Client: The site I'm interested in has a single tyrosine, on a helix of an HTH AraC/XylS-type domain-containing protein. The target sequence is MSESTLRRRLSDEGTSLSNILFEARMSYGLKLLQTTHLNITQIAQEVGYDSGSRFAIYFRKRFGFSPKHMRDR

My starting design, a 75-residue minibinder, is MEEEEEEEDEEEIEELEREAKEKVKEIRSRGMRKYLYDYLKERYREAKENGEGDDGSAALIALKTLIKVVKAMLD

This is the structural model for those sequences.
């Protein structure tokens, strides 16, 4: 049950592997939205999510609006 | 007599590397893996330039670990 001392230090600095990867996935997802015509399901698969719905939930959490809303007006 | 923390740190780095491998394996897209590699290198460079240049920084260790893992999966 030991918690990693390094993992605790990461948490104290506000960083984790999961957070780093989350930000990277959101960053790439945003780039794909802006620079391609891939649909939301395709973008979700590209960034490593099981479904477009899950990607959309996380995207909205990060940026404040849905991927569909960003592409629509 | 101080406790030797370096052996424990090495084991923790190995555990972090194992976690990183598990998480990066979930990213199957070559495009995402290539983007991630470049993204991580940029984040690492920014962290060093912003005064976080100590080898002991947990953030720098995490970034280096992810970079190592992602690079191995691009080869």
């Amino acid at each position: 049950m030991s918690e990693s001392t390094l993992r605790r230090r990461l948490s104290d600095e506000g960083t984790s592997l999961s957070n780093i990867l989350f930000e990277a996935r959101m960053s790439y997802g945003l780039k794909l939205l802006q620079t391609t015509h891939l649909n939301i399901t395709q973008i979700a698969q590209e960034v490593g999510y099981d479904s477009g719905s899950r990607f959309a939930i996380y995207f909205r959490k990060r940026f404040g609006f849905s991927p569909k809303h960003m592409r629509d007006r | 007599m101080e406790e030797e923390e370096e052996e424990e740190d090495e084991e923790e780095i190995e555990e972090l590397e194992r976690e990183a491998k598990e998480k990066v394996k979930e990213i199957r897209s070559r495009g995402m893996r290539k983007y991630l590699y470049d993204y991580l290198k940029e984040r690492y460079r920014e962290a060093k330039e912003n005064g976080e240049g100590d080898d002991g920084s947990a953030a720098l260790i995490a970034l280096k670990t992810l970079i190592k893992v992602v690079k191995a999966m691009l080869d």

Consultant: That tyrosine is target Tyr28, and the binder's second helix lies against it. The site continues through Ala24, Leu21, Ile20 and Leu17 to Leu6. Every structure and effect here is computed, not measured, and rests on how a prediction rates the interface. Each mutant alters the binder and is compared with the parent sequence, meaning the best design so far.

Client: What does Leu36Pro do? That second-helix leucine rests against target Leu21.

Consultant: It is predicted to destabilize the complex severely, and no reliable binding arrangement emerges. Proline probably disrupts the helix as well as removing a hydrophobic contact.

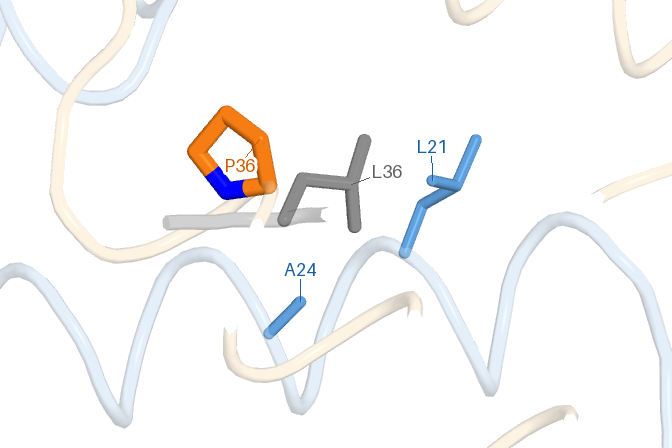
Leu36Pro, overlaid on the parent's pose near Leu21 and Ala24, with the old side chain gray, the new one orange and target residues blue. Here and below, any dashes link polar atoms that lie close in one sampled model; the text counts only contacts that most of the models share.

Client: And Met32Phe? The methionine sits among target Ala24, Arg25, Tyr28 and Val47.

Consultant: Predicted affinity hardly moves. Phenylalanine keeps those neighbors, although binder Glu26 loses its salt bridge to target Arg25. Either large hydrophobic residue seems to fit, and the parent keeps methionine.

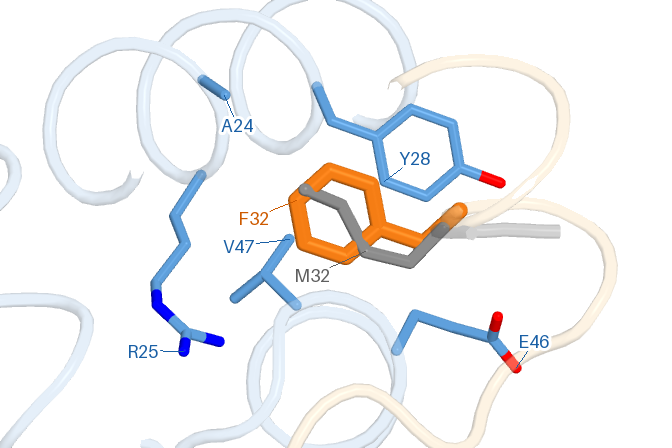
Met32Phe among target Ala24, Arg25, Tyr28, Glu46 and Val47.

Client: Leu40 only grazes target Ile20. What about Leu40Arg?

Consultant: It comes out far behind in the prediction, with no trustworthy placement on the target. So slight a contact cannot explain that; perhaps the charge upsets the binder's own packing.

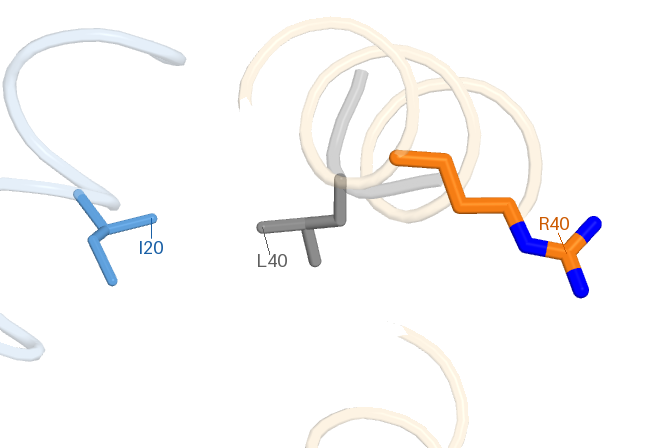
Leu40Arg, overlaid on the parent's pose beside target Ile20.

Client: How does Ile13Gln fare, where the first helix brushes target Leu6?

Consultant: It is predicted to be tolerated, without gain. Glutamine brushes Leu6 too, while binder Glu12 loses its packing there and its hydrogen bonds to the target backbone, suggesting those matter little.

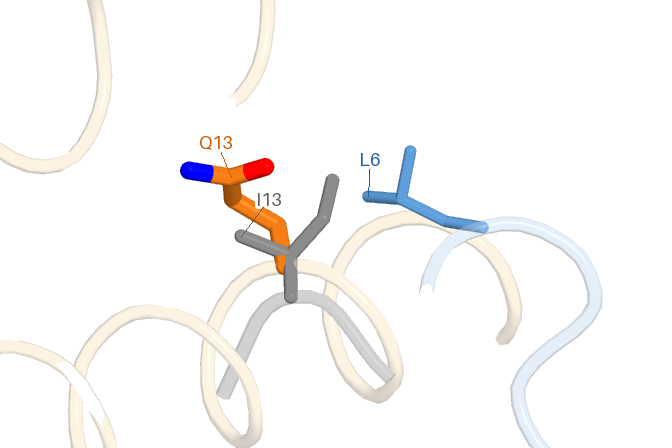
Ile13Gln near target Leu6.

Client: What about Glu12Asn? The glutamate lies against target Ser4, Thr5 and Leu6, hydrogen bonding to Thr5 and to the backbone of both Thr5 and Leu6.

Consultant: The prediction puts it level with the parent. Asparagine retains only the Leu6 packing, so those hydrogen bonds again look dispensable.

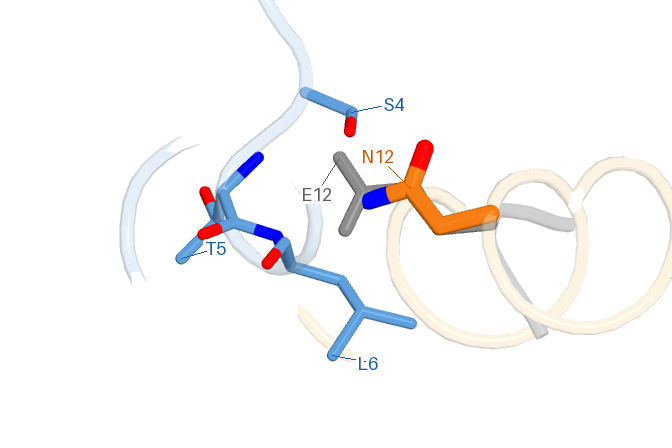
Glu12Asn beside target Ser4, Thr5 and Leu6.

Client: Gly56, in a loop, makes a backbone hydrogen bond to target Arg9. Does Gly56Glu matter?

Consultant: Predicted affinity is essentially unchanged. The backbone bond survives, and the glutamate forms no salt bridge despite the nearby arginine.

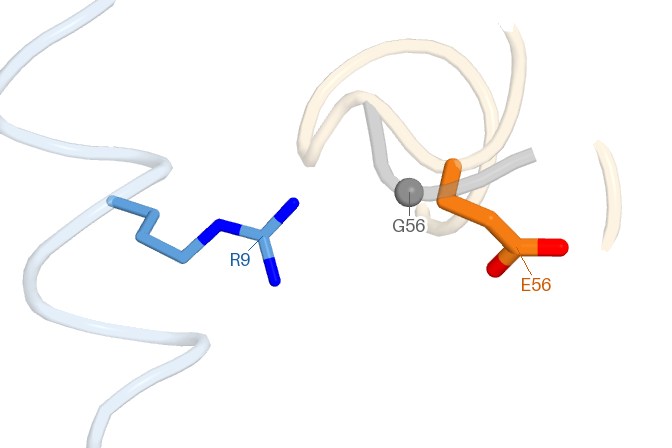
Gly56Glu beside target Arg9.

Client: And Glu15Gln, at a first-helix position just within reach of target Ser4?

Consultant: That is predicted to be neutral. Glutamine makes no lasting target contact, and there was probably little to lose.

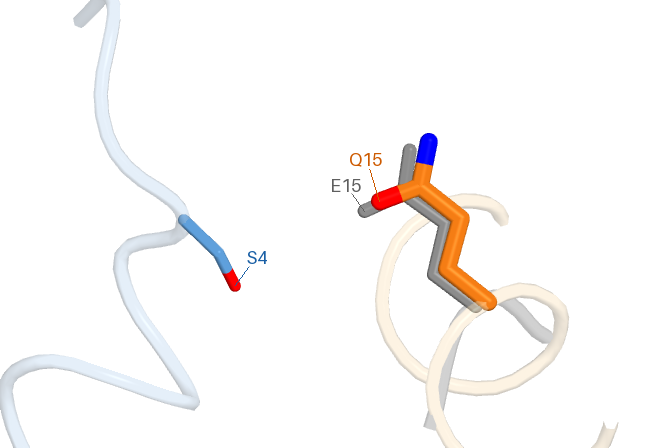
Glu15Gln near target Ser4.

Client: What does Glu12Arg do to the glutamate that meets target Ser4, Thr5 and Leu6?

Consultant: It is predicted to stabilize the complex, and becomes the parent sequence. Arginine lies along target Leu6, Arg9, Leu10 and Glu13 and forms a salt bridge with Glu13. Binder Leu16 and Ala58 also gain contact with Glu13, while binder Glu19 loses its salt bridge to target Arg7. Since asparagine brought no gain, arginine's reach and positive charge probably matter, outweighing the like charge of nearby Arg9.

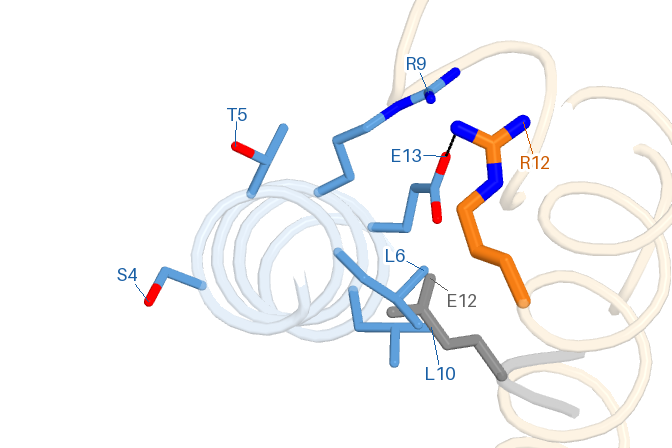
Glu12Arg with target Ser4, Thr5, Leu6, Arg9, Leu10 and Glu13.

Client: What about Ala47Gln, in the second helix, where alanine has no consistent target contact?

Consultant: It comes out even in the prediction. Glutamine finds no partner on the target either.

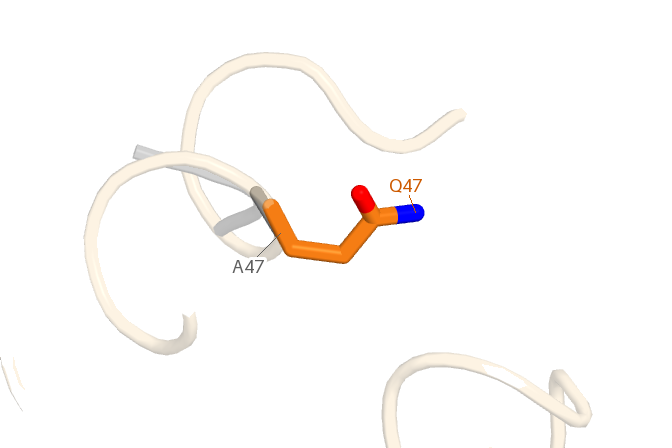
Ala47Gln, with no target residue close enough to show.

Client: Gly31, early in that helix, only skims target Tyr28. How does Gly31Arg do?

Consultant: Predicted affinity increases, so the parent sequence now carries both arginines. Arg31 forms a salt bridge with target Glu46, which binder Met32 now touches too, although binder Tyr35 loses contact with target Lys31. The charge pair is the likely reason, and replacing glycine may also steady the helix.

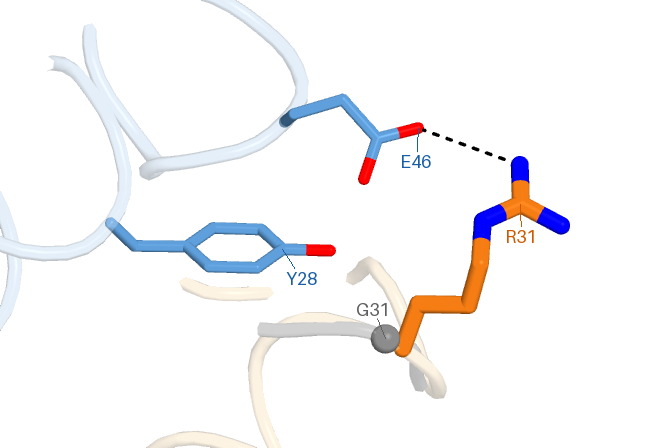
Gly31Arg with target Tyr28 and Glu46.

Client: And Tyr35Ala? The tyrosine hydrogen bonds to target Ser27 and nestles against Ser27 and Tyr28.

Consultant: It is predicted to be highly damaging. Alanine touches only Tyr28, and binder Glu15 and Ile27 lose contact with target Leu10 and Arg25, respectively. The tyrosine appears to anchor the binder, though this mutant cannot separate the ring's contribution from the hydroxyl's.

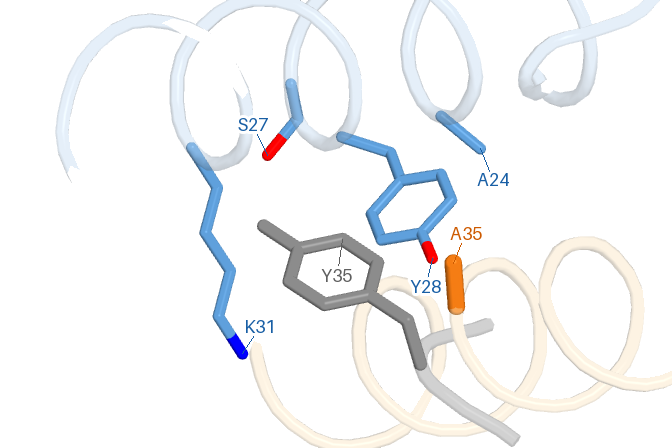
Tyr35Ala near target Ala24, Ser27, Tyr28 and Lys31.

Client: What happens with Glu7Pro? That first-helix glutamate has no regular partner on the target.

Consultant: Predicted affinity stays about the same. Proline also stays clear of the target, and is probably easier to accommodate this near the start of the chain.

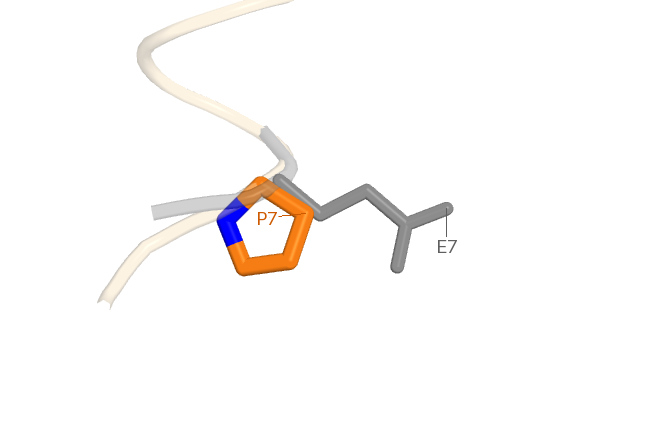
Glu7Pro, with no target residue in range.

Client: Lys23, later in that helix, lies across target Leu17 and Leu21. What about Lys23Trp?

Consultant: Predicted affinity decreases sharply. Tryptophan touches Leu21 and Arg25 but misses Leu17, and binder Glu15 and Leu16 lose target Leu10. Lysine's slender, flexible chain may fit across the leucines where a bulky ring cannot.

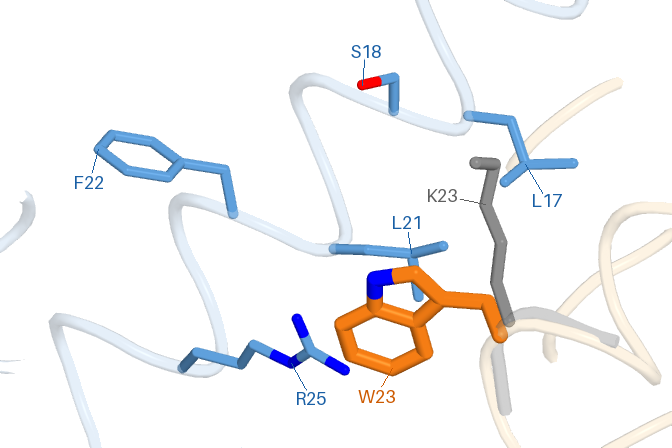
Lys23Trp among target Leu17, Ser18, Leu21, Phe22 and Arg25.

Client: And Lys23Pro, replacing that same contact with Leu17 and Leu21?

Consultant: It comes out behind in the prediction, though less so than tryptophan. Proline keeps Leu21 and gains a backbone hydrogen bond to target Arg25, but it too misses Leu17, and the same Leu10 contacts disappear. Both mutants suggest that spanning the two leucines helps seat the first helix.

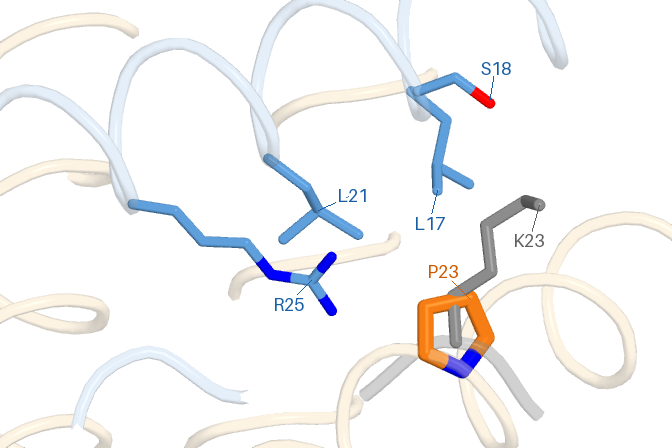
Lys23Pro near target Leu17, Ser18, Leu21 and Arg25.

Client: How about Tyr39Phe? This second-helix tyrosine leans on target Glu23 and Ala24.

Consultant: It is predicted to be tolerated, with no advantage. Phenylalanine keeps both contacts and adds target Ser27, so the hydroxyl seems unnecessary.

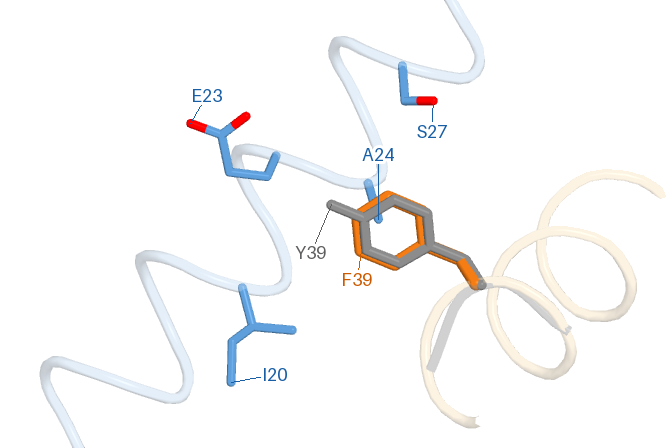
Tyr39Phe beside target Ile20, Glu23, Ala24 and Ser27.

Client: What does Leu63Tyr do, where the third helix meets target Ile20?

Consultant: It ties with the parent in the prediction. Tyrosine still covers Ile20, and binder Ala20 settles against target Leu17. There is apparently room for a ring, but no reward.

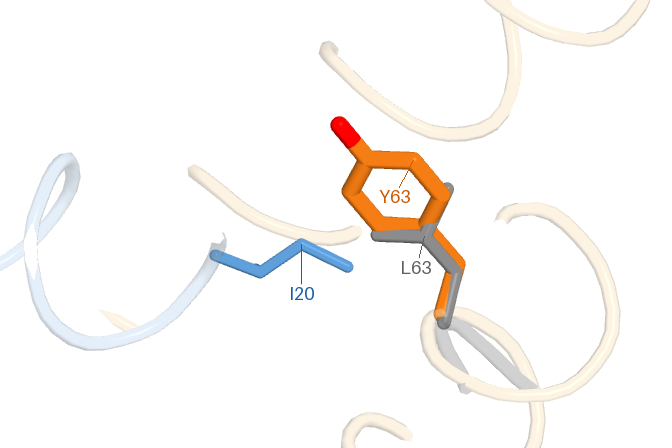
Leu63Tyr against target Ile20.

Client: In the parent, binder Ala20 makes only glancing contact with target Leu17. What about Ala20Leu?

Consultant: It is predicted to destabilize the complex greatly. Leucine does pack against Leu17, but binder Arg12 loses its salt bridge to target Glu13 and ends up beside the like-charged Arg7. The extra bulk probably shifts how the first helix meets the target.

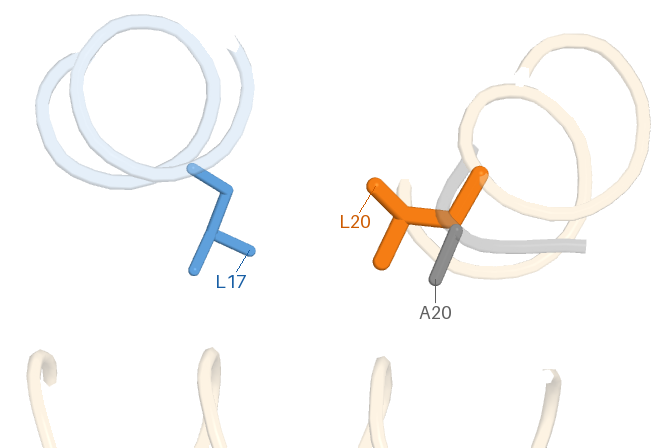
Ala20Leu against target Leu17.

Client: And Glu4Ser, at a first-helix position with no persistent target contact?

Consultant: Predicted affinity holds steady. Serine stays off the target as well, so the parent is retained.

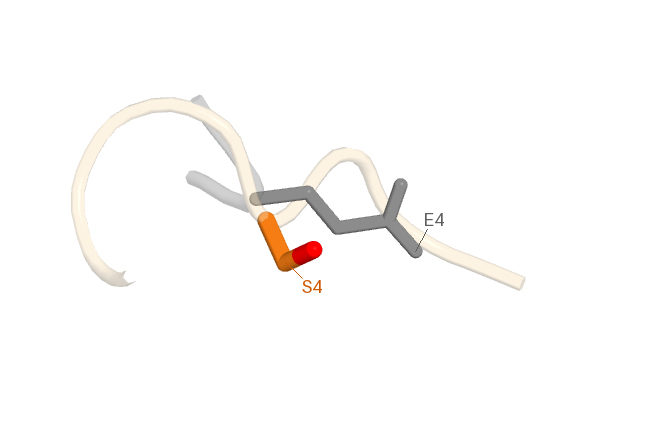
Glu4Ser, with no target residue nearby.

Client: Which design is best overall?

Consultant: The one with Glu12Arg and Gly31Arg. It comes out ahead of the starting design, with a confidently predicted interface, though real binding is unknown. Its sequence is MEEEEEEEDEERIEELEREAKEKVKEIRSRRMRKYLYDYLKERYREAKENGEGDDGSAALIALKTLIKVVKAMLD

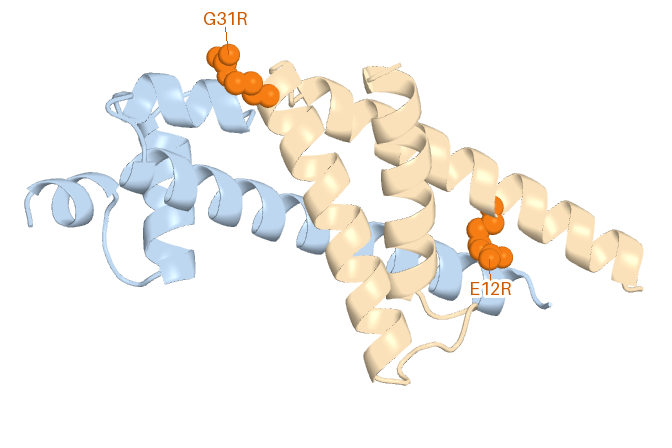
The final complex, with the target pale blue, the binder pale orange and the mutated side chains as orange spheres.

Client: So what does this target want from a binder?

Consultant: The predictions favor a hydrophobic center flanked by positive charges, with binder Arg12 and Arg31 pairing with target Glu13 and Glu46. Between them, they favor tyrosine at binder position 35 against target Ser27 and Tyr28, leucine at 36 against Leu21, and lysine at 23 across Leu17 and Leu21. Position 20 does better with small alanine than with leucine. Positions 32, 39 and 63 accept alternatives: methionine or phenylalanine, tyrosine or phenylalanine, and leucine or tyrosine, respectively.

The predictions argue against proline at 23 or 36, added bulk at 20 or 23, trimming Tyr35 to alanine, and arginine at 40. They also suggest caution with residues that scarcely touch the target, since changing one can unsettle the whole interface.